User: A phenylalanine sits on a loop of my target, a DUF2300 domain-containing protein from Pseudomonas. How does this 77-residue minibinder meet it?

Target: MDNPVASCEALPAAQDWLQKQRRGWRQRLESEVGYNEVNTFAVCRLAFGNPYVDRERQRIYVRGVLSLQDRLDLTHEYLHLAFDAHPNGQDETYIEGLARHLLLE

Starting binder: NEERERRRNDFRARRAARRFPREFKEIVREYDRRAERLRRRYWRGEISYREYRREYRKLDREGFRLIRKLARRRRRQ

Co-folded model of the target and the binder:
């Protein structure tokens, strides 16, 4: 049995987009308390439901890649990984607010 | 806990999609239609992020209930 969660249908466009944004956000995010940049992760297709992260495997599961909401979801989940060591990583309002700031401002 | 639950639900959805692709597609279409309407309200500022999350969780519960029901159905040929 392959690990039931080990399957990752890759989303290369989303992964490339997020890696580019990660590098672009570096200066802005380095001042955020609890931020640890995550360089290695995979973006995987989610068949149904809400986006999520698999922290053990450093995977981000999202439904798609095209819409602004898809990009917000990618950003939101990346920030969960990047703040994993700090209570801010558990604060949905903080994470969403920061994600919106990064994408819209 | 939540992360594990989400992984299990994702696995169930993939199985249901394989076994009953037409029915799964219908569930996804309806879910996405409702999610799109909710997303537009959130972007327009008509609901807060907390309200958006609460309503989205309801959509998820409804959708996964249908997925589980579908996954338990006997395949007819």
């Amino acid at each position: 049995m392959d690990n039931p969660v080990a399957s990752c249908e890759a989303l290369p466009a989303a992964q490339d987009w997020l890696q580019k944004q990660r590098r672009g956000w570096r200066q802005r995010l380095e001042s955020e308390v609890g931020y640890n940049e995550v360089n290695t992760f995979a973006v995987c297709r989610l068949a149904f439901g809400n986006p999520y992260v698999d922290r053990e495997r450093q995977r981000i599961y999202v439904r798609g890649v095209l819409s602004l909401q898809d990009r917000l979801d990618l950003t939101h989940e990346y920030l969960h990984l990047a703040f994993d060591a700090h209570p801010n990583g558990q604060d949905e309002t903080y994470i969403e607010g920061l994600a919106r700031h990064l994408l819209l401002e | 806990n939540e992360e594990r639950e989400r992984r299990r639900n994702d696995f169930r959805a993939r199985r249901a999609a394989r076994r009953f692709p037409r029915e799964f597609k219908e569930i996804v279409r309806e879910y996405d239609r409702r999610a799109e309407r909710l997303r537009r309200r959130y972007w327009r500022g008509e609901i807060s992020y907390r309200e958006y999350r609460r309503e989205y969780r309801k959509l998820d519960r409804e959708g996964f209930r249908l997925i589980r029901k579908l996954a338990r159905r006997r395949r007819r040929q």

Reply: The binder's second and third helices surround that residue, Phe48. Its first helix lies along the target's Tyr52 to Arg55, while binder Trp43 and Tyr49 reach a helical patch spanning target Leu68 to Leu104. Every structure and binding verdict here comes from computation, not experiment.

User: What do V28M and I67V do?

Reply: Predicted binding is essentially unchanged, so the start remains the running best. Both new side chains still touch target Phe48, which seems to tolerate different aliphatic neighbours.

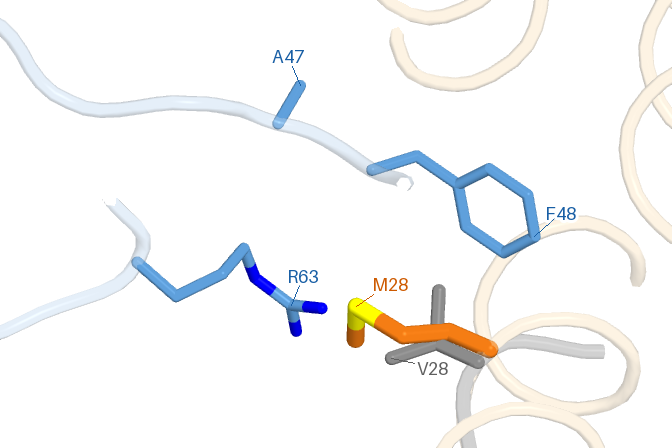
V28M near target Phe48, with the old side chain gray, the new one orange and target residues blue. Here and below, any dashes link polar atoms that lie close in one sampled model; the text follows the consensus of the predictions, so the two can differ.

User: And W43G with Y49R?

Reply: Predicted affinity is far lower. Glycine gives up the tryptophan's contacts with target Leu68, Leu72, Arg100 and Leu104, and its hydrogen bond to Gln69. Arginine only grazes target Glu92 and Thr93, where tyrosine lay snugly. Either loss could be responsible.

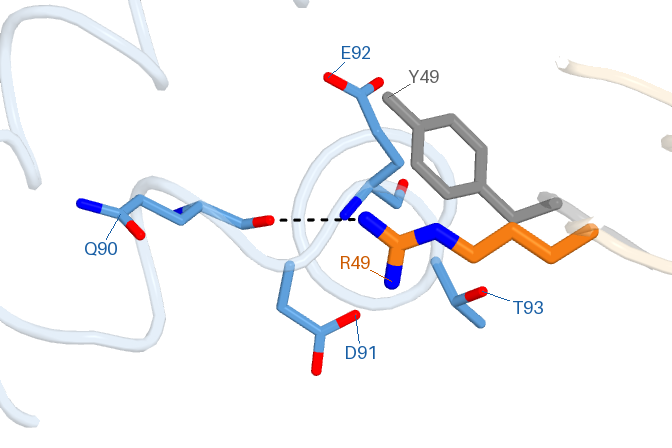
Y49R near target Glu92 and Thr93, with the old binder laid onto the new pose.

User: What about Y31L and Y49N?

Reply: This candidate is a much poorer predicted binder, and its placement is too uncertain to read contacts from. It removes rings that lay against target Phe48 and Gly49, and against Glu92, Thr93 and Glu96.

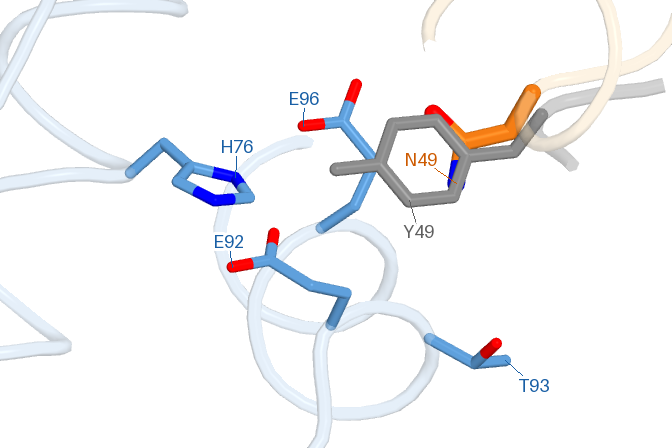
Y49N with target His76, Glu92, Thr93 and Glu96.

User: Suppose the first helix takes D10W and R14I.

Reply: Computed binding goes down. Position 10 moves from target Leu46 to Gly49, and position 14 trades a hydrogen bond to target Arg45's backbone for contact with Phe48. The binder shifts, and its Glu3 loses a salt bridge to target Arg55, perhaps outweighing the new hydrophobic contacts.

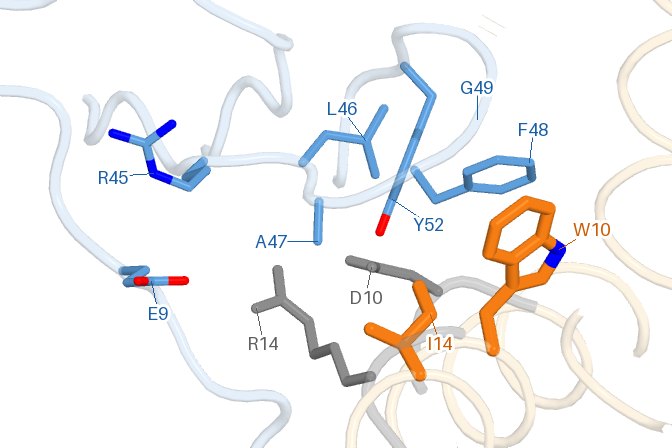
D10W and R14I beside target Arg45 to Gly49.

User: How do E3Q, Y31L and D60Y fare?

Reply: They are predicted to bind worse. Neutral glutamine bonds to target Val53's backbone but cannot form the Arg55 salt bridge. Leucine keeps target Phe48 but loses Gly49, while tyrosine reaches both at the expense of aspartate's hydrogen bond to Asn50. The lost polar contacts may be the cost.

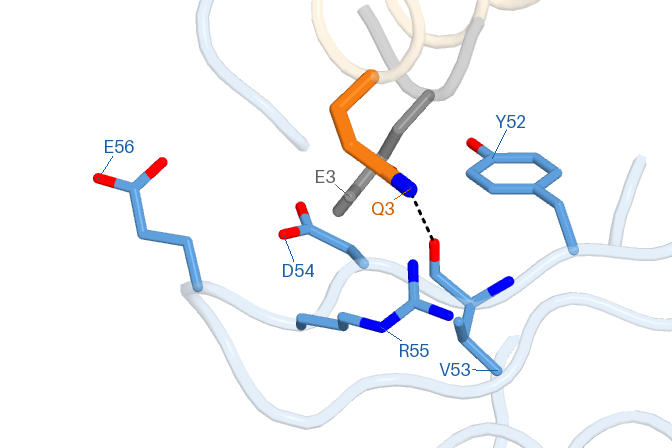
E3Q beside target Val53, Asp54 and Arg55.

User: What happens with R6E, R7S and R39V?

Reply: Predicted binding is reduced. Positions 6 and 39 still touch target Tyr52 and Gln69, respectively. Serine swaps a salt bridge with target Asp54 for a hydrogen bond to Ala6's backbone. Stripping three positive charges may also suit this acidic target poorly.

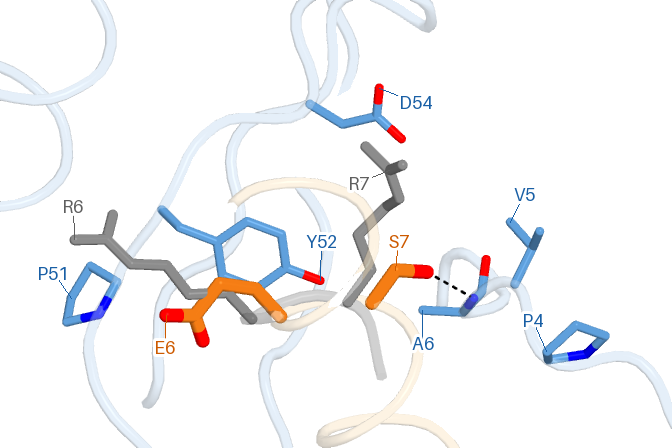
R7S and R6E near target Ala6, Tyr52 and Asp54.

User: And F11V with F64H?

Reply: The pair gives a better predicted binder, which becomes the running best. Phenylalanine 11 touched only target Pro4, whereas valine nestles against Pro4, Val5 and Ala6. Histidine keeps target Phe48 but releases Gly49, and binder Tyr31 gains hydrogen bonds to target Gly49's backbone and Asn50. Smaller side chains may allow a closer fit, though neither change is isolated.

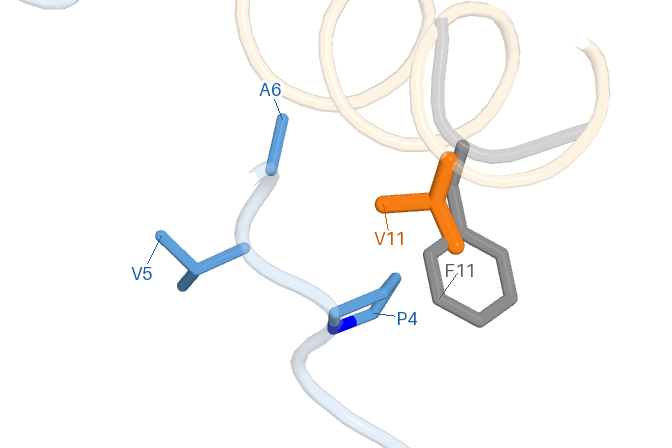
F11V against target Pro4, Val5 and Ala6.

User: What about R7V, Y52S and H64W?

Reply: Predicted affinity is lower. Valine reaches target Pro4 to Ala6, tryptophan keeps Phe48, and serine drops a faint contact with Gln69. Binder Glu3 loses its hydrogen bond to target Arg55's backbone and nears the like-charged Glu56, which may contribute.

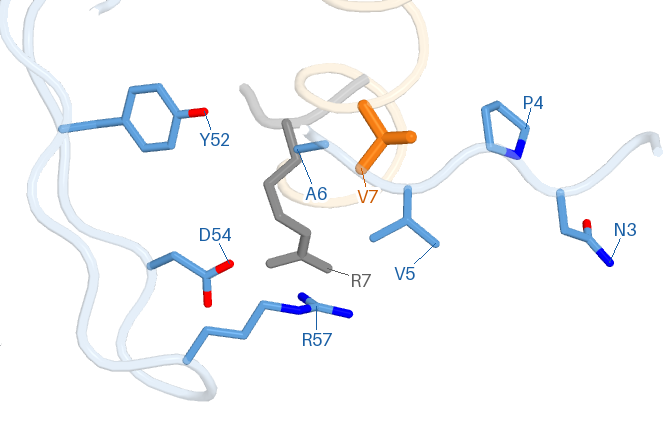
R7V near target Pro4, Val5, Ala6 and Arg57.

User: How about Y49F and R53H?

Reply: Predicted binding is improved, and both changes carry forward. Phenylalanine covers target Glu92, Thr93 and Glu96 as tyrosine did, without the hydrogen bond to Glu92. Histidine touches Glu92 as arginine did. That bond looks dispensable, but the contacts don't explain the gain.

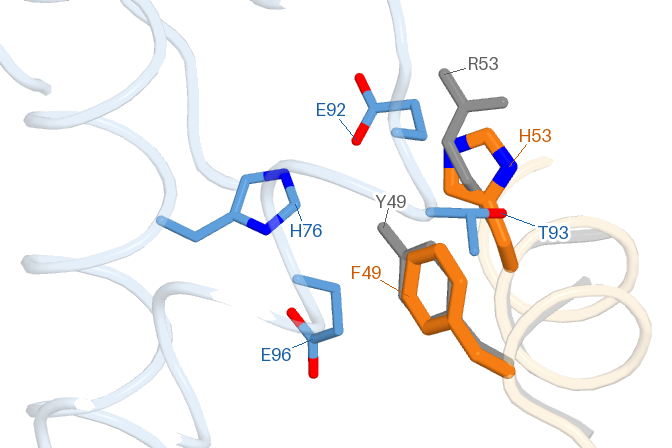
Y49F and R53H near target Glu92, Thr93 and Glu96.

User: What do D10H and Y56A do?

Reply: Computed binding stays about level, so neither is kept. Histidine retains aspartate's contacts with target Ala6 and Tyr52, adding Leu46, Ala47 and Tyr61. Alanine keeps a backbone hydrogen bond to target Asn50 but loses the ring's contact there. Gains and losses may cancel.

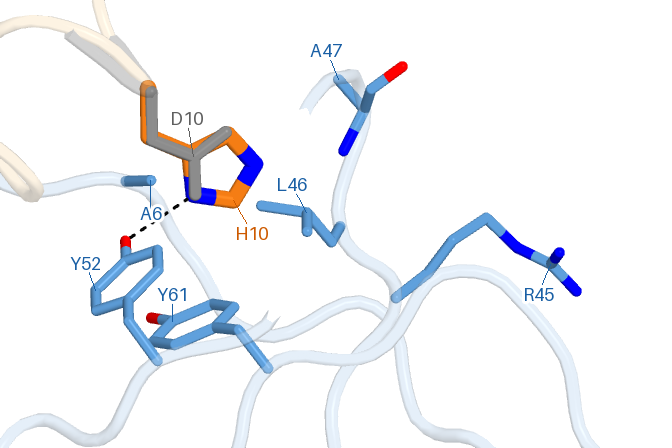
D10H among target Ala6, Leu46, Ala47, Tyr52 and Tyr61.

User: And W43Y with G63L?

Reply: Predicted binding is sharply reduced, with no reliable placement of the binder. Tyrosine may fill the leucine-lined patch less well than tryptophan, or leucine may crowd target Phe48, which glycine only brushed.

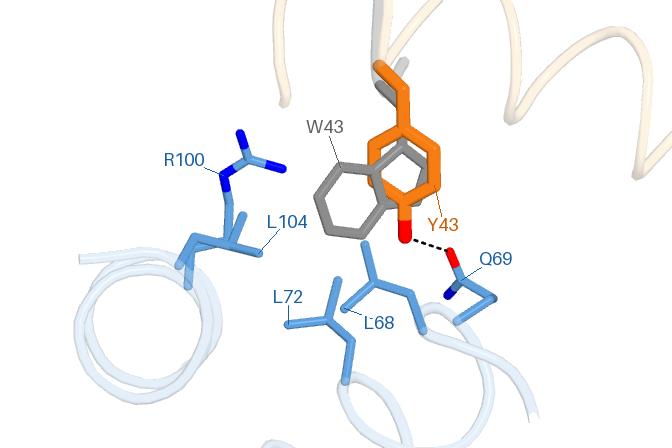
W43Y with target Leu68, Gln69, Leu72, Arg100 and Leu104.

User: What about D10S, V11F and F49K?

Reply: This candidate is predicted to bind far worse, and how it would sit is unclear. Lysine might seem suited to target Glu92 and Glu96, but it replaces a flat ring there. The changes facing target Ala6 could also be responsible.

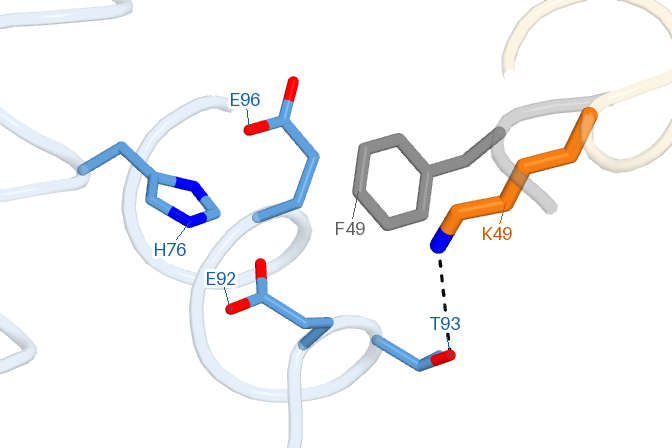
F49K with target His76, Glu92, Thr93 and Glu96.

User: Suppose it takes F49H and R57A.

Reply: Computed binding falls. Histidine touches only target Thr93, losing Glu92 and Glu96, while position 57 skims target Asn50 either way. The smaller, more polar ring is the likelier cause.

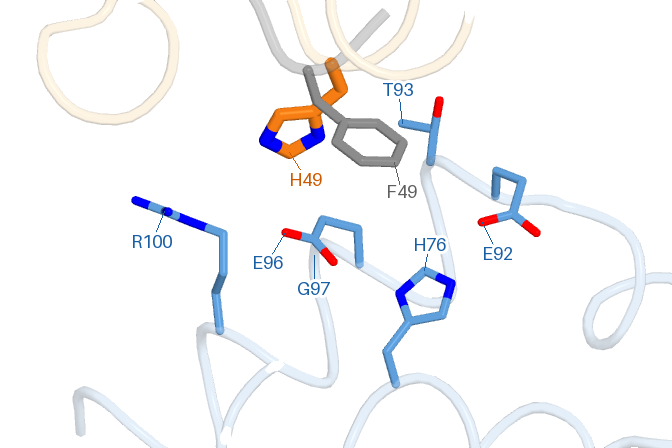
F49H near target Glu92, Thr93 and Glu96.

User: And F49Y with Y56F?

Reply: Predicted affinity is about the same, and the running best stands. Tyrosine restores the hydrogen bond to target Glu92, and phenylalanine preserves the contacts with target Asn50. Neither hydroxyl appears to matter much.

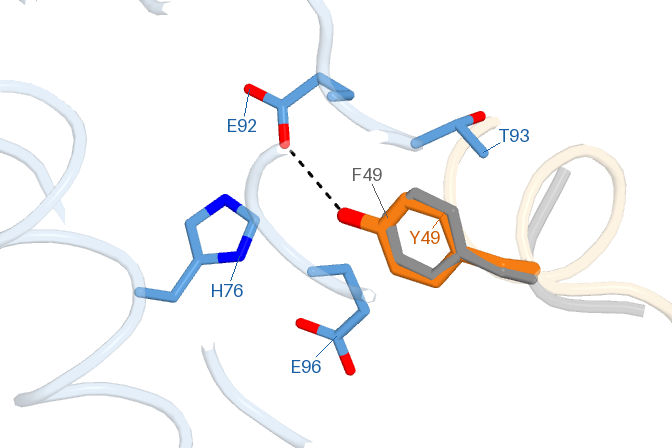
F49Y near target Glu92, Thr93 and Glu96.

User: How do D10H, R14E and Y56A fare?

Reply: Predicted affinity is higher, making this the running best. Histidine again reaches target Leu46 and Tyr61, and alanine keeps the backbone bond to Asn50. Since those two changes were neutral together, R14E makes the difference in this setting. Arginine bonded to target Arg45's backbone; glutamate instead bonds to Ser7's side chain and backbone, plausibly anchoring that loop. Binder Arg7 also gains a salt bridge to target Glu56.

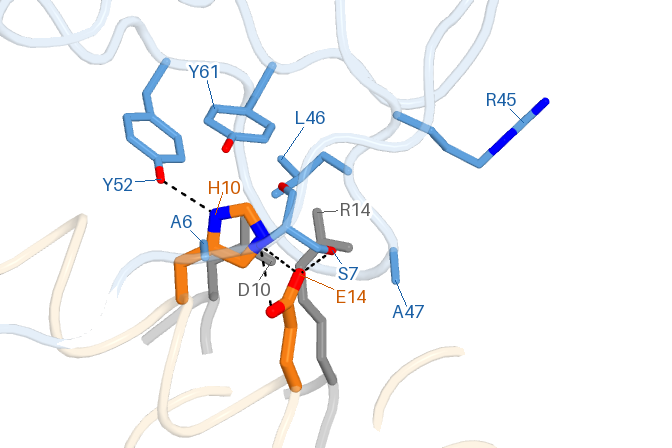
D10H and R14E near target Ala6, Ser7, Leu46, Tyr52 and Tyr61.

User: What happens with R39Y and I67T?

Reply: Predicted binding is largely unchanged, and neither is adopted. Tyrosine still touches target Gln69, and threonine still touches Phe48. Binder Tyr42 gains a hydrogen bond to target Arg100, perhaps offsetting binder Trp43's lost Gln69 bond and Leu72 contact.

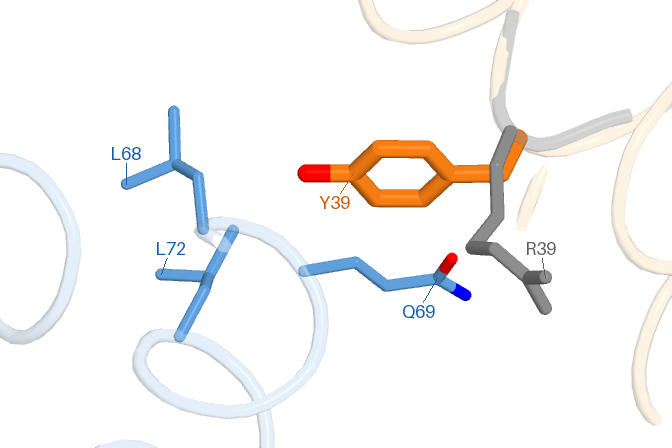
R39Y beside target Leu68, Gln69 and Leu72.

User: And E3R with A56P?

Reply: Computed binding goes down steeply. Arginine replaces glutamate's salt bridge and backbone bond to target Arg55 with a like-charge encounter, a likely penalty. Proline keeps the backbone bond to target Asn50 but could strain the third helix.

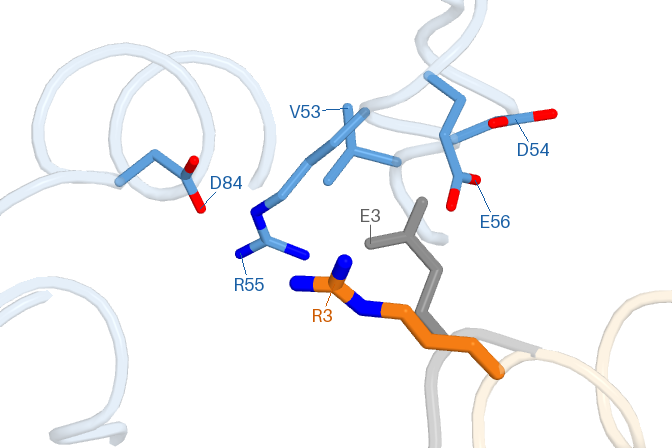
E3R near target Asp54, Arg55 and Glu56.

User: What about R6K and H53F?

Reply: The candidate is predicted to bind about as well, so the running best stays. Lysine lies against target Tyr52 as arginine did, and phenylalanine takes over histidine's contact with target Glu92. Both look like tolerated swaps.

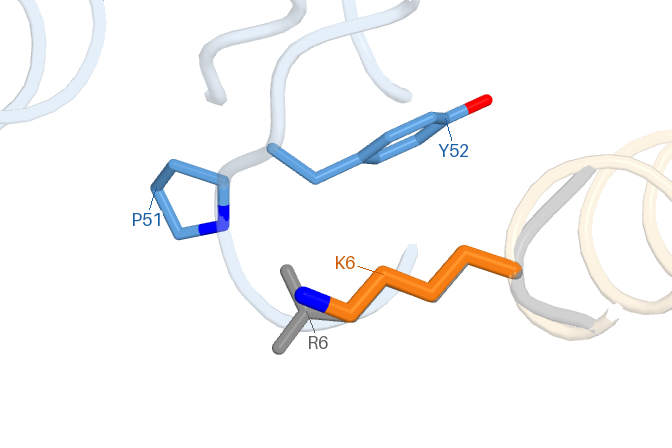
R6K beside target Pro51 and Tyr52.

User: Which design comes out ahead, and what does this target want?

Reply: The best carries D10H, F11V, R14E, Y49F, R53H, Y56A and F64H. It is a far better predicted binder than the start, with a confidently modelled interface.

Final binder: NEERERRRNHVRAERAARRFPREFKEIVREYDRRAERLRRRYWRGEISFREYHREARKLDREGHRLIRKLARRRRRQ

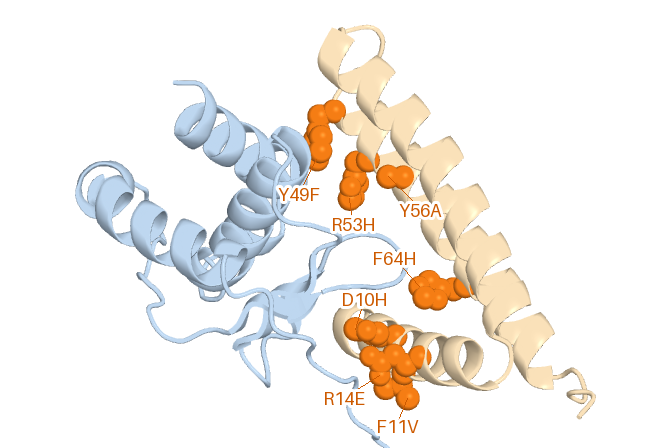
The final complex, with the target pale blue, the binder pale orange and side chains that differ from the start as orange spheres.

At the target's helical patch, the predictions favor binder Trp43 against the leucines and phenylalanine or tyrosine at 49 across Glu92, Thr93 and Glu96. Around target Phe48, they favor a mostly hydrophobic cradle of binder Phe24, Val28, His64 and Ile67, with Tyr31 and Asp60 also bonding to target Asn50. On the first helix, they favor Glu3 facing target Arg55, Arg7 near target Asp54 and Glu56, a compact Val11, and His10 paired with a Glu14 that bonds to target Ser7.

Binder positions 6, 28, 39, 53 and 67 appear to allow some variety. The predictions disfavor shrinking Trp43, putting charged or small polar residues at 49, removing the negative charge at 3, and combining bulky hydrophobes at 10 and 14. These changes all came with others, so their individual costs remain inferences.